Minibinder design against a CASTOR ACT domain-containing protein

The target was a CASTOR ACT domain-containing protein from unclassified Syntrophobacteraceae, possibly a single domain of it.

Target sequence: MERPEIFPLQAVHPMILLKFLDLPEDPGVAQLLFSYFQESGIILPFVLEEPGPAGRNLLLLVDAAAAVAATAAEARSLLLDLSQARDLTVEAPVAMVRIFGPHFDIRPGLAAILYNGLARAGVHVLAGSTTITSTLLVVPEQELERLIRVLRTIFRLPRAS

Starting binder sequence: SIVIKLSEEDLDELKDEIKEEVKDFLEEEFDDDDDDFDELLEELSDIVDDIIDDFKRLIRSQAKANGGVKIRVDFYLLDKDDNDLKISLSNEN

Co-folded model of the target and the binder:
């Protein structure tokens, strides 16, 4: 019996990407920031750290209504103080796309095919994270449909075995 | 594909309907007495649970923010033959 090749994915939009630049590596700093969002009732469905030139960058994805409260001038100043970040940048509107399943550590070259296909299609990936169980991508909302087309094309590729 | 516009309170009742749509979609792909079919259906059902929970949290966040921005959660099952399932959830009053 043949198992079907089905690729489940979730897309959430519109959202806002907050990028805190060059944070200290002290994990207590991130905890204070998360406590602020929790007390403000702001849900953080995606959190990513990445290397930056003078420290680590923290990327937070929030819904658009909550982000208005988080990016007001008083909140911005507080967020910078809590995070000790050099700066806070905002990308909006964005879409979060999560592809489920253990695709990339089992299928050799699939990650390279994905990112090459995104580059060729001109999809601007603002953030990405790949685990054993899922791949998460953040793109400008206007590029969501193009991203889905790239993913569909990848799903049609013959399997290497 | 299905577009659903629901209040937060209806979402628990919707969960079973979405899972049935997923099951119907999978039955077009292979025999439903296959052990791999049951395992895949269970995995997709857990994903549906997670997606509904995410949507509930986003709706609650928007209610606390005192602002109404329409948010969509799209769930896709993509296959190689362009016979996809798409389910879209949005918060509308």
């Amino acid at each position: 019996m043949e198992r079907p090749e089905i690729f489940p994915l979730q897309a959430v939009h519109p959202m806002i990407l907050l990028k805190f630049l060059d944070l200290p590596e002290d994990p207590g700093v991130a905890q204070l920031l998360f406590s602020y969002f929790q007390e403000s009732g702001i849900i953080l469905p995606f959190v990513l750290e990445e290397p930056g030139p003078a420290g680590r960058n923290l990327l937070l994805l929030v819904d658009a209504a909550a982000a208005v409260a988080a990016t007001a001038a008083e909140a911005r100043s507080l967020l910078l103080d809590l995070s000790q970040a050099r700066d806070l940048t905002v990308e909006a509107p964005v879409a979060m796309v999560r592809i489920f399943g253990p695709h990339f550590d089992i299928r050799p070259g699939l990650a390279a095919i994905l990112y090459n296909g995104l580059a060729r299609a001109g999809v601007h990936v603002l953030a990405g994270s790949t685990t054993i169980t899922s791949t998460l991508l953040v793109v400008p909302e206007q590029e969501l449909e193009r991203l889905i087309r790239v993913l569909r094309t990848i799903f049609r590729l013959p399997r290497a075995s | 594909s299905i577009v659903i516009k629901l209040s937060e309170e209806d979402l628990d009742e919707l969960k079973d309907e979405i899972k049935e749509e997923v099951k119907d979609f999978l039955e077009e792909e292979f025999d439903d007495d296959d052990d791999d079919f049951d395992e895949l259906l269970e995995e997709l059902s857990d994903i549906v649970d997670d997606i509904i929970d995410d949507f509930k949290r986003l709706i609650r966040s928007q209610a606390k923010a005192n602002g109404g921005v329409k948010i969509r959660v799209d769930f896709y099952l993509l296959d190689k033959d362009d016979n996809d399932l798409k389910i879209s959830l949005s918060n509308e009053n």

All structures and outcomes here were predicted by computation at the binding interface, and none was measured.

Trial 1. L40I changed a residue in the binder's second helix that only grazed target Arg3 and Ile6. The calculation favored it, and it became the working design. Ile40 rested against Arg3, so the branched side chain may have fitted better beside the target's N-terminus.

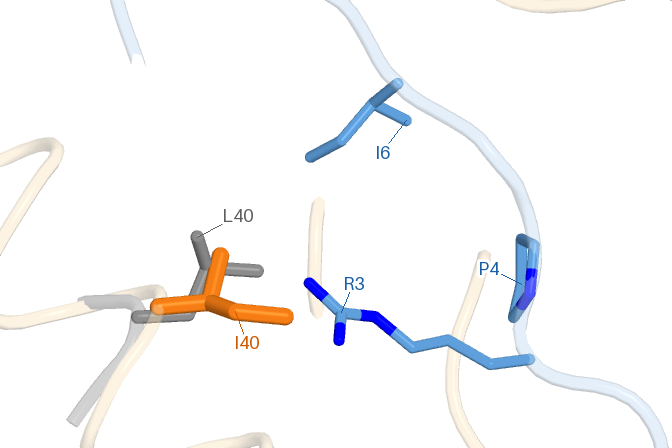
L40I with target Arg3, Pro4 and Ile6, showing the old side chain in gray, the new one in orange and the target residues in blue. These views use one predicted model apiece and draw its polar contacts as dashes; a bond that most other predictions lack is treated as absent in the text.

Trial 2. D54A shortened a second-helix aspartate that formed a hydrogen bond with target Gln10 and a salt bridge with Arg98. The mutation was computed to be unfavorable and was dropped. Ala54 made no stable contact, suggesting that the cost came from losing these interactions with nothing to replace them.

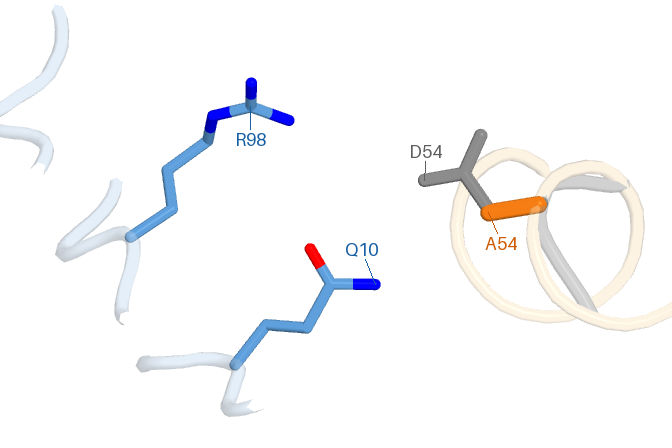
D54A with target Gln10 and Arg98.

Trial 3. E43K, Q62F and Y76R came together. In the second helix, Glu43 brushed target Pro102 and Gln62 lay against target Ala65, while Tyr76 in the second strand paired with the backbone of target Leu9 and contacted Leu9 and Ile148. The set was strongly disfavored and discarded. Arg76 kept those contacts and added a salt bridge to target Glu145, while Lys43 and Phe62 hardly reached the target. An arginine may suit that nonpolar patch poorly, but no single mutation could be blamed.

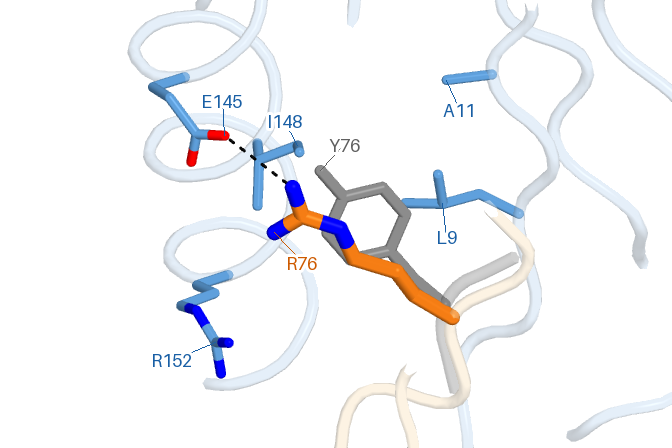
Y76R with target Leu9, Ala11, Glu145, Ile148 and Arg152.

Trial 4. F30W and D31T altered a binder loop, where Phe30 contacted target Pro4 and Asp31 skimmed Met1. They came with D74V, at a strand residue hydrogen-bonded to target His13 and the Ala11 backbone. The calculation disfavored the combination, and it was not kept. Trp30 reached both target Arg3 and Pro4, and Thr31 grazed Glu2. Val74 retained the backbone pairing but lost the His13 bond, one possible contributor.

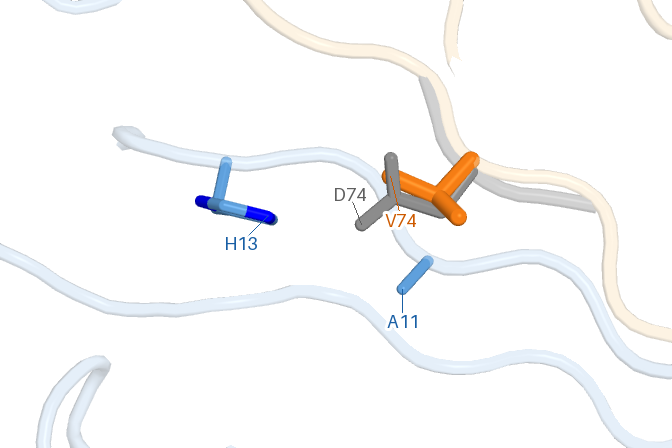
D74V with target Ala11 and His13.

Trial 5. E43D, L44N and D84S replaced two second-helix residues and a loop aspartate. Glu43 lightly touched target Pro102, Leu44 sat against Pro8, and Asp84 formed a salt bridge with Arg152. The result was computed to be highly unfavorable and was set aside. The variant could not be placed reliably on the target, leaving no new contacts to interpret. Putting a polar asparagine against proline, or losing the charge pair, could have contributed.

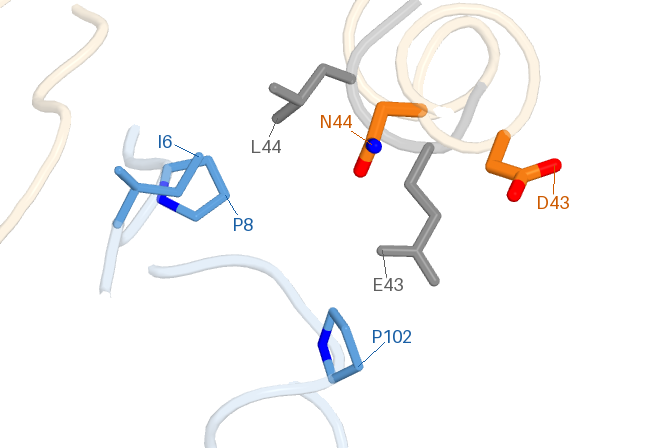
L44N and E43D laid onto the earlier design's pose, with target Ile6, Pro8 and Pro102.

Trial 6. E29R, D54F and L78F were combined. Glu29 in the first helix contacted target Pro4, and Asp54 bonded to Gln10 and Arg98. Leu78 in the second strand paired with the target's Phe7 backbone and touched Leu9, Arg152 and Phe155. The calculation favored this set, and all three mutations entered the working design. Arg29 lay against target Ile6, Phe54 covered Val12 and Pro45, and Phe78 kept the pairing while contacting Phe7, Leu9 and Arg152. Unlike alanine, phenylalanine at 54 offered nonpolar contact in exchange for the lost polar bonds, though its share of the gain was not isolated.

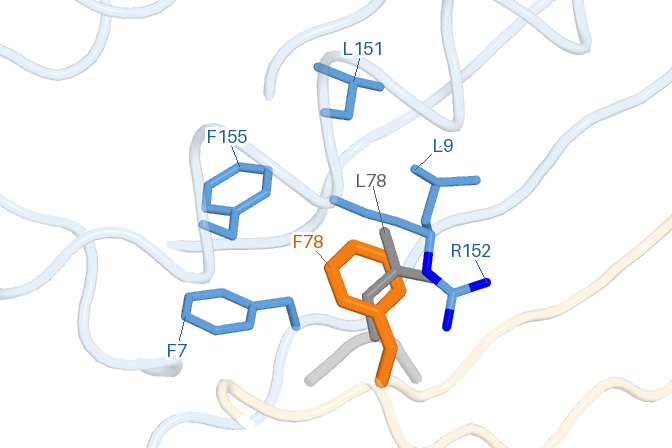
L78F with target Phe7, Leu9, Leu151, Arg152 and Phe155.

Trial 7. I47L changed a second-helix residue touching target Phe100 and Phe104, and V73T changed a strand residue touching Val12. The pair was computed to be about neutral, so the working design stayed. Leu47 contacted target Pro8 and Phe100, while Thr73 hydrogen-bonded to Gln10 and the Ala11 backbone. The new bonds may merely have offset lost nonpolar contact.

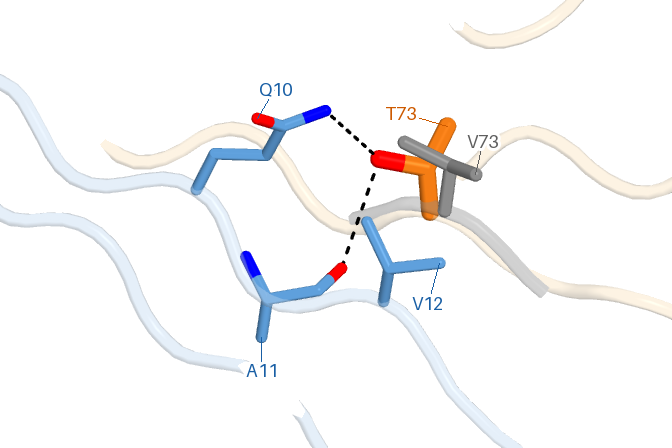
V73T with target Gln10, Ala11 and Val12.

Trial 8. S61Q lengthened a second-helix serine that touched target Ile43 and hydrogen-bonded to Asp63. The calculation showed no clear preference, and serine was retained. Gln61 kept the Asp63 bond, contacted target Ile42 and bonded to the Ile43 backbone. This site apparently accepted either polar side chain.

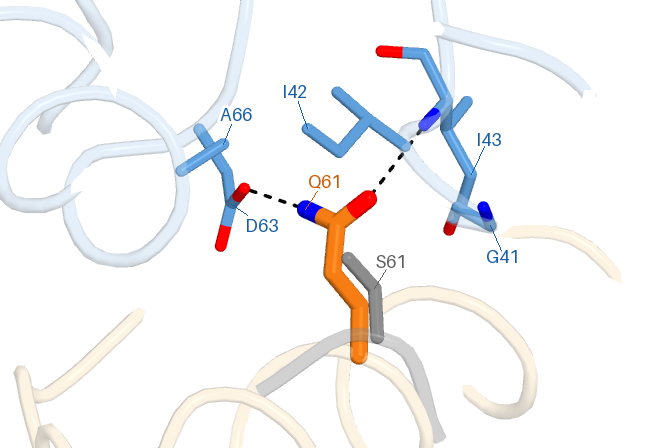
S61Q with target Gly41, Ile42, Ile43, Asp63 and Ala66.

Trial 9. L58A, D74E and D79A were applied together. Leu58 in the second helix rested against target Asp63. In the strand, Asp74 paired with the target's Ala11 backbone, and Asp79 grazed Glu5, Ile6, Phe7 and Arg156. The computed outcome was essentially unchanged, and none was carried forward. Ala58 only brushed target Ile43, Glu74 kept the pairing, and Ala79 made a backbone hydrogen bond to Arg156. Leucine at 58 seemed dispensable, although opposing effects could have canceled.

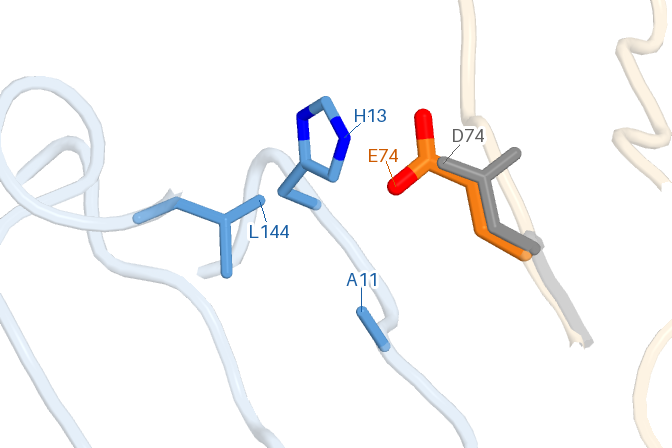
D74E with target Ala11, His13 and Leu144.

Trial 10. D36N, I71Q and K80N each introduced an amide. Asp36 in the second helix formed a salt bridge with target Arg3, Ile71 in the strand touched Val12, and Lys80 in a loop lay against Glu5. This variant was disfavored by the calculation and dropped. Asn36 still touched Arg3, without the salt bridge, and Asn80 made only glancing contacts. Gln71 bonded to the target's Pro14 backbone and touched Ala64, which perhaps failed to repay the lost charge pairing and nonpolar contact.

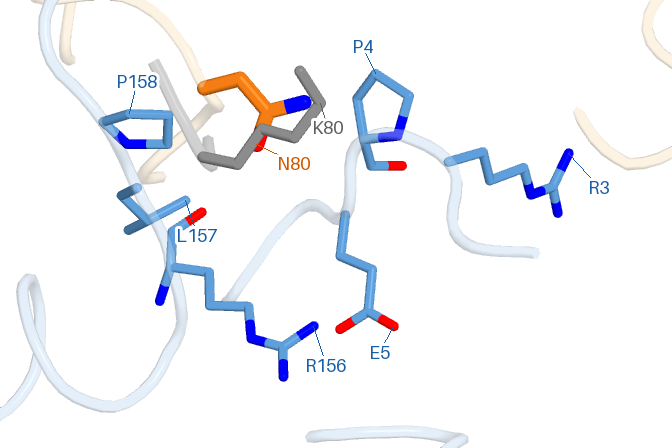
K80N with target Arg3, Pro4, Glu5, Arg156, Leu157 and Pro158.

Trial 11. A65F enlarged a second-helix residue that touched only the target's own Ala65, and D79M replaced the strand aspartate grazing target Glu5, Ile6, Phe7 and Arg156. The pair was computed to be favorable and joined the working design. Phe65 spread across target Gly41, Ile42, Ala65, Ala66 and Ala69. Met79 contacted target Ile6 and made a backbone hydrogen bond to Arg156. Both plausibly covered underused nonpolar surface, but their effects were not separated.

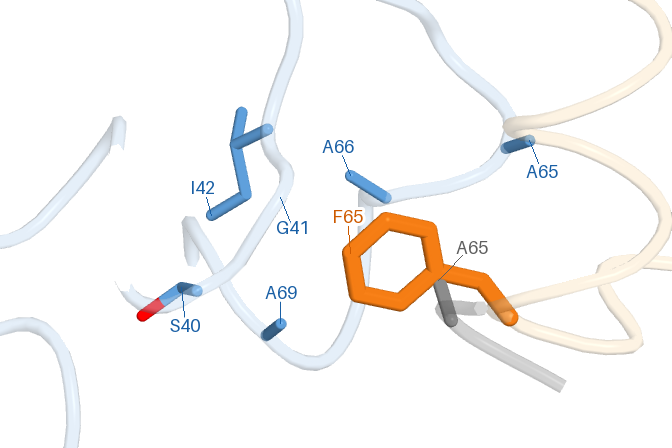
A65F with target Ser40, Gly41, Ile42, Ala65, Ala66 and Ala69.

Trial 12. D74R and M79V changed the strand residues that paired with target Ala11 and contacted Ile6 and Arg156, respectively. The calculation neither favored nor disfavored them, and the working design stood. Arg74 kept the pairing and gained a hydrogen bond to target His13 and a salt bridge to Glu145, while Val79 scarcely reached its neighbors. A gain at one site may have balanced a loss at the other.

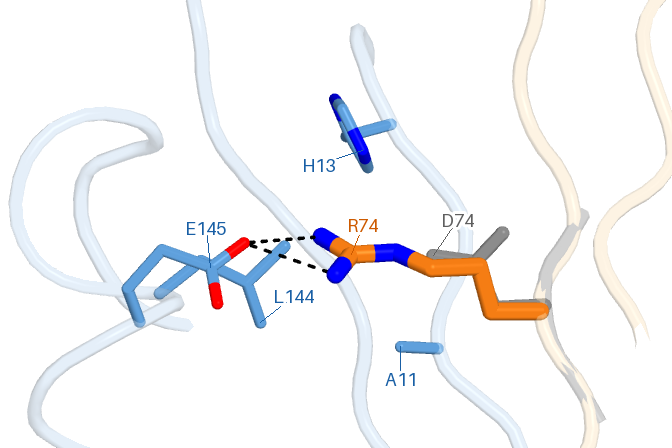
D74R with target Ala11, His13, Leu144 and Glu145.

Trial 13. F30Y added a hydroxyl to the loop residue against target Pro4 and Ile6, and L58R put a charge in the helix position against Asp63. The calculation strongly disfavored the pair, which was discarded. Tyr30 kept both contacts. Arg58 formed a salt bridge with target Asp63, touched Val12 and bonded to the Pro14 backbone. However, binder Lys64 lost contact with target Gly41, and binder Val69 with Pro14, suggesting a disturbed fit nearby.

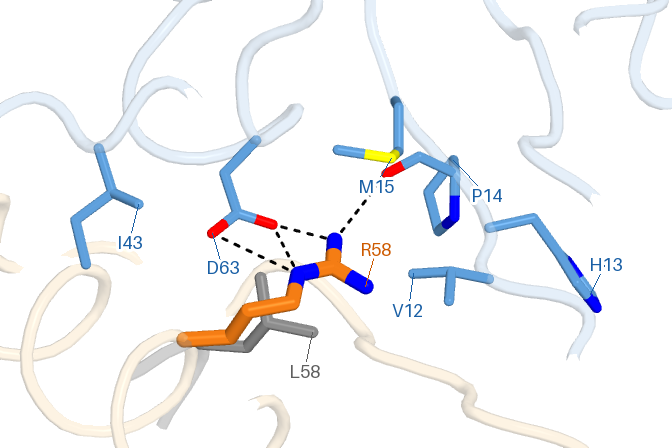
L58R with target Val12, His13, Pro14, Met15, Ile43 and Asp63.

Trial 14. F30Y and L58R were joined by S61Q, at the serine touching target Ile43 and bonded to Asp63. This was computed to be unfavorable and was not adopted, though the penalty was smaller than in trial 13. Tyr30 touched only target Pro4, and Arg58 made the same contacts as before. Gln61 bonded to the target's Ile43 backbone and touched Ala66, perhaps helping the helix accommodate the arginine.

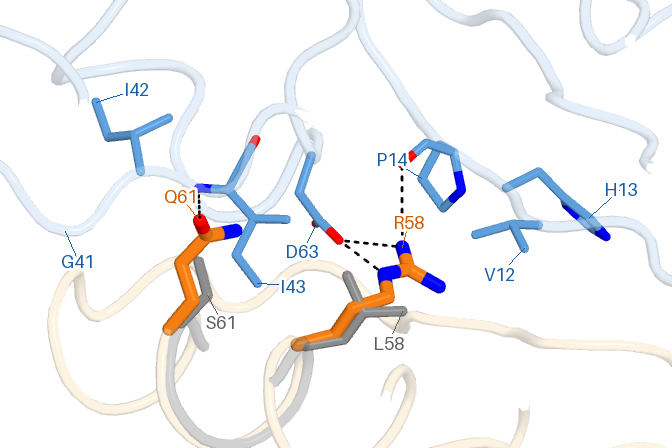
L58R and S61Q with target Val12, His13, Pro14, Gly41, Ile42, Ile43 and Asp63.

Trial 15. L58R alone replaced the leucine against target Asp63. It was strongly disfavored by the calculation and was dropped. Arg58 again formed its salt bridge and backbone bond, while binder Lys64 lost target Gly41 and binder Val69 lost Ala64. The arginine was thus enough to cause a large penalty. Since alanine had been tolerated in trial 9, crowding or partial burial of the charge seemed likelier than a need for leucine.

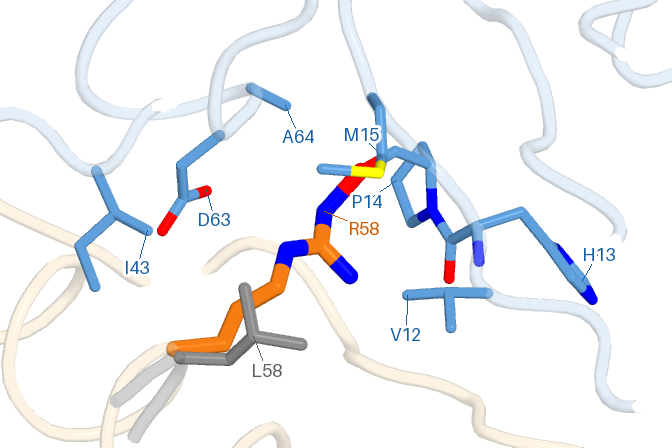
L58R with target Val12, His13, Pro14, Met15, Ile43, Asp63 and Ala64.

The best design was that of trial 11, carrying E29R, L40I, D54F, A65F, L78F and D79M. The calculation strongly favored it over the start, and its interface was predicted with confidence.

Final binder sequence: SIVIKLSEEDLDELKDEIKEEVKDFLEERFDDDDDDFDEILEELSDIVDDIIDFFKRLIRSQAKFNGGVKIRVDFYLFMKDDNDLKISLSNEN

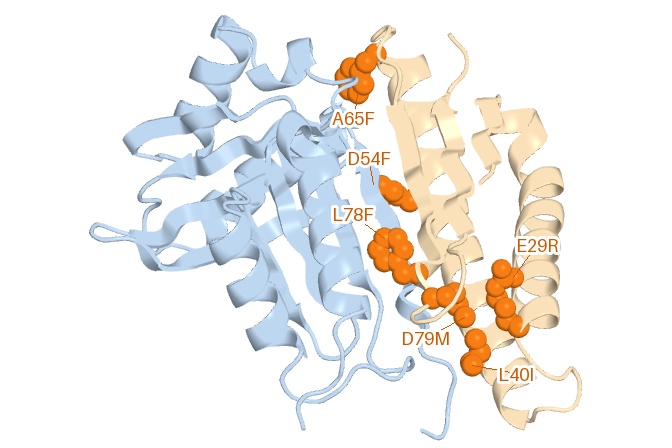
The final complex, with the target in pale blue, the binder in pale orange and the side chains that differ from the start as orange spheres.

Overall, the predictions favored a binder that paired its backbone at positions 72, 74, 76, 78 and 80 with the target's Glu5 to His13 stretch and covered the adjoining nonpolar surface. The best design placed binder Tyr76 and Phe78 over target Leu9, Ile148 and Phe155, Met79 against Ile6, and Leu44 and Ile47 against Pro8. Aromatic rings at binder 54 and 65, facing target Val12 and Pro45 and the patch around Ile42 and Ala66, belonged to favored combinations. Binder 61 accepted serine or glutamine near target Asp63, and 74 appeared to tolerate either charge.

The predictions argued most directly against arginine at binder 58 and alanine at 54. Less certainly, they discouraged a polar residue at 44, arginine at 76, and removing the acids at 36 and 84 that faced target arginines. An added salt bridge did not by itself make a design more favorable.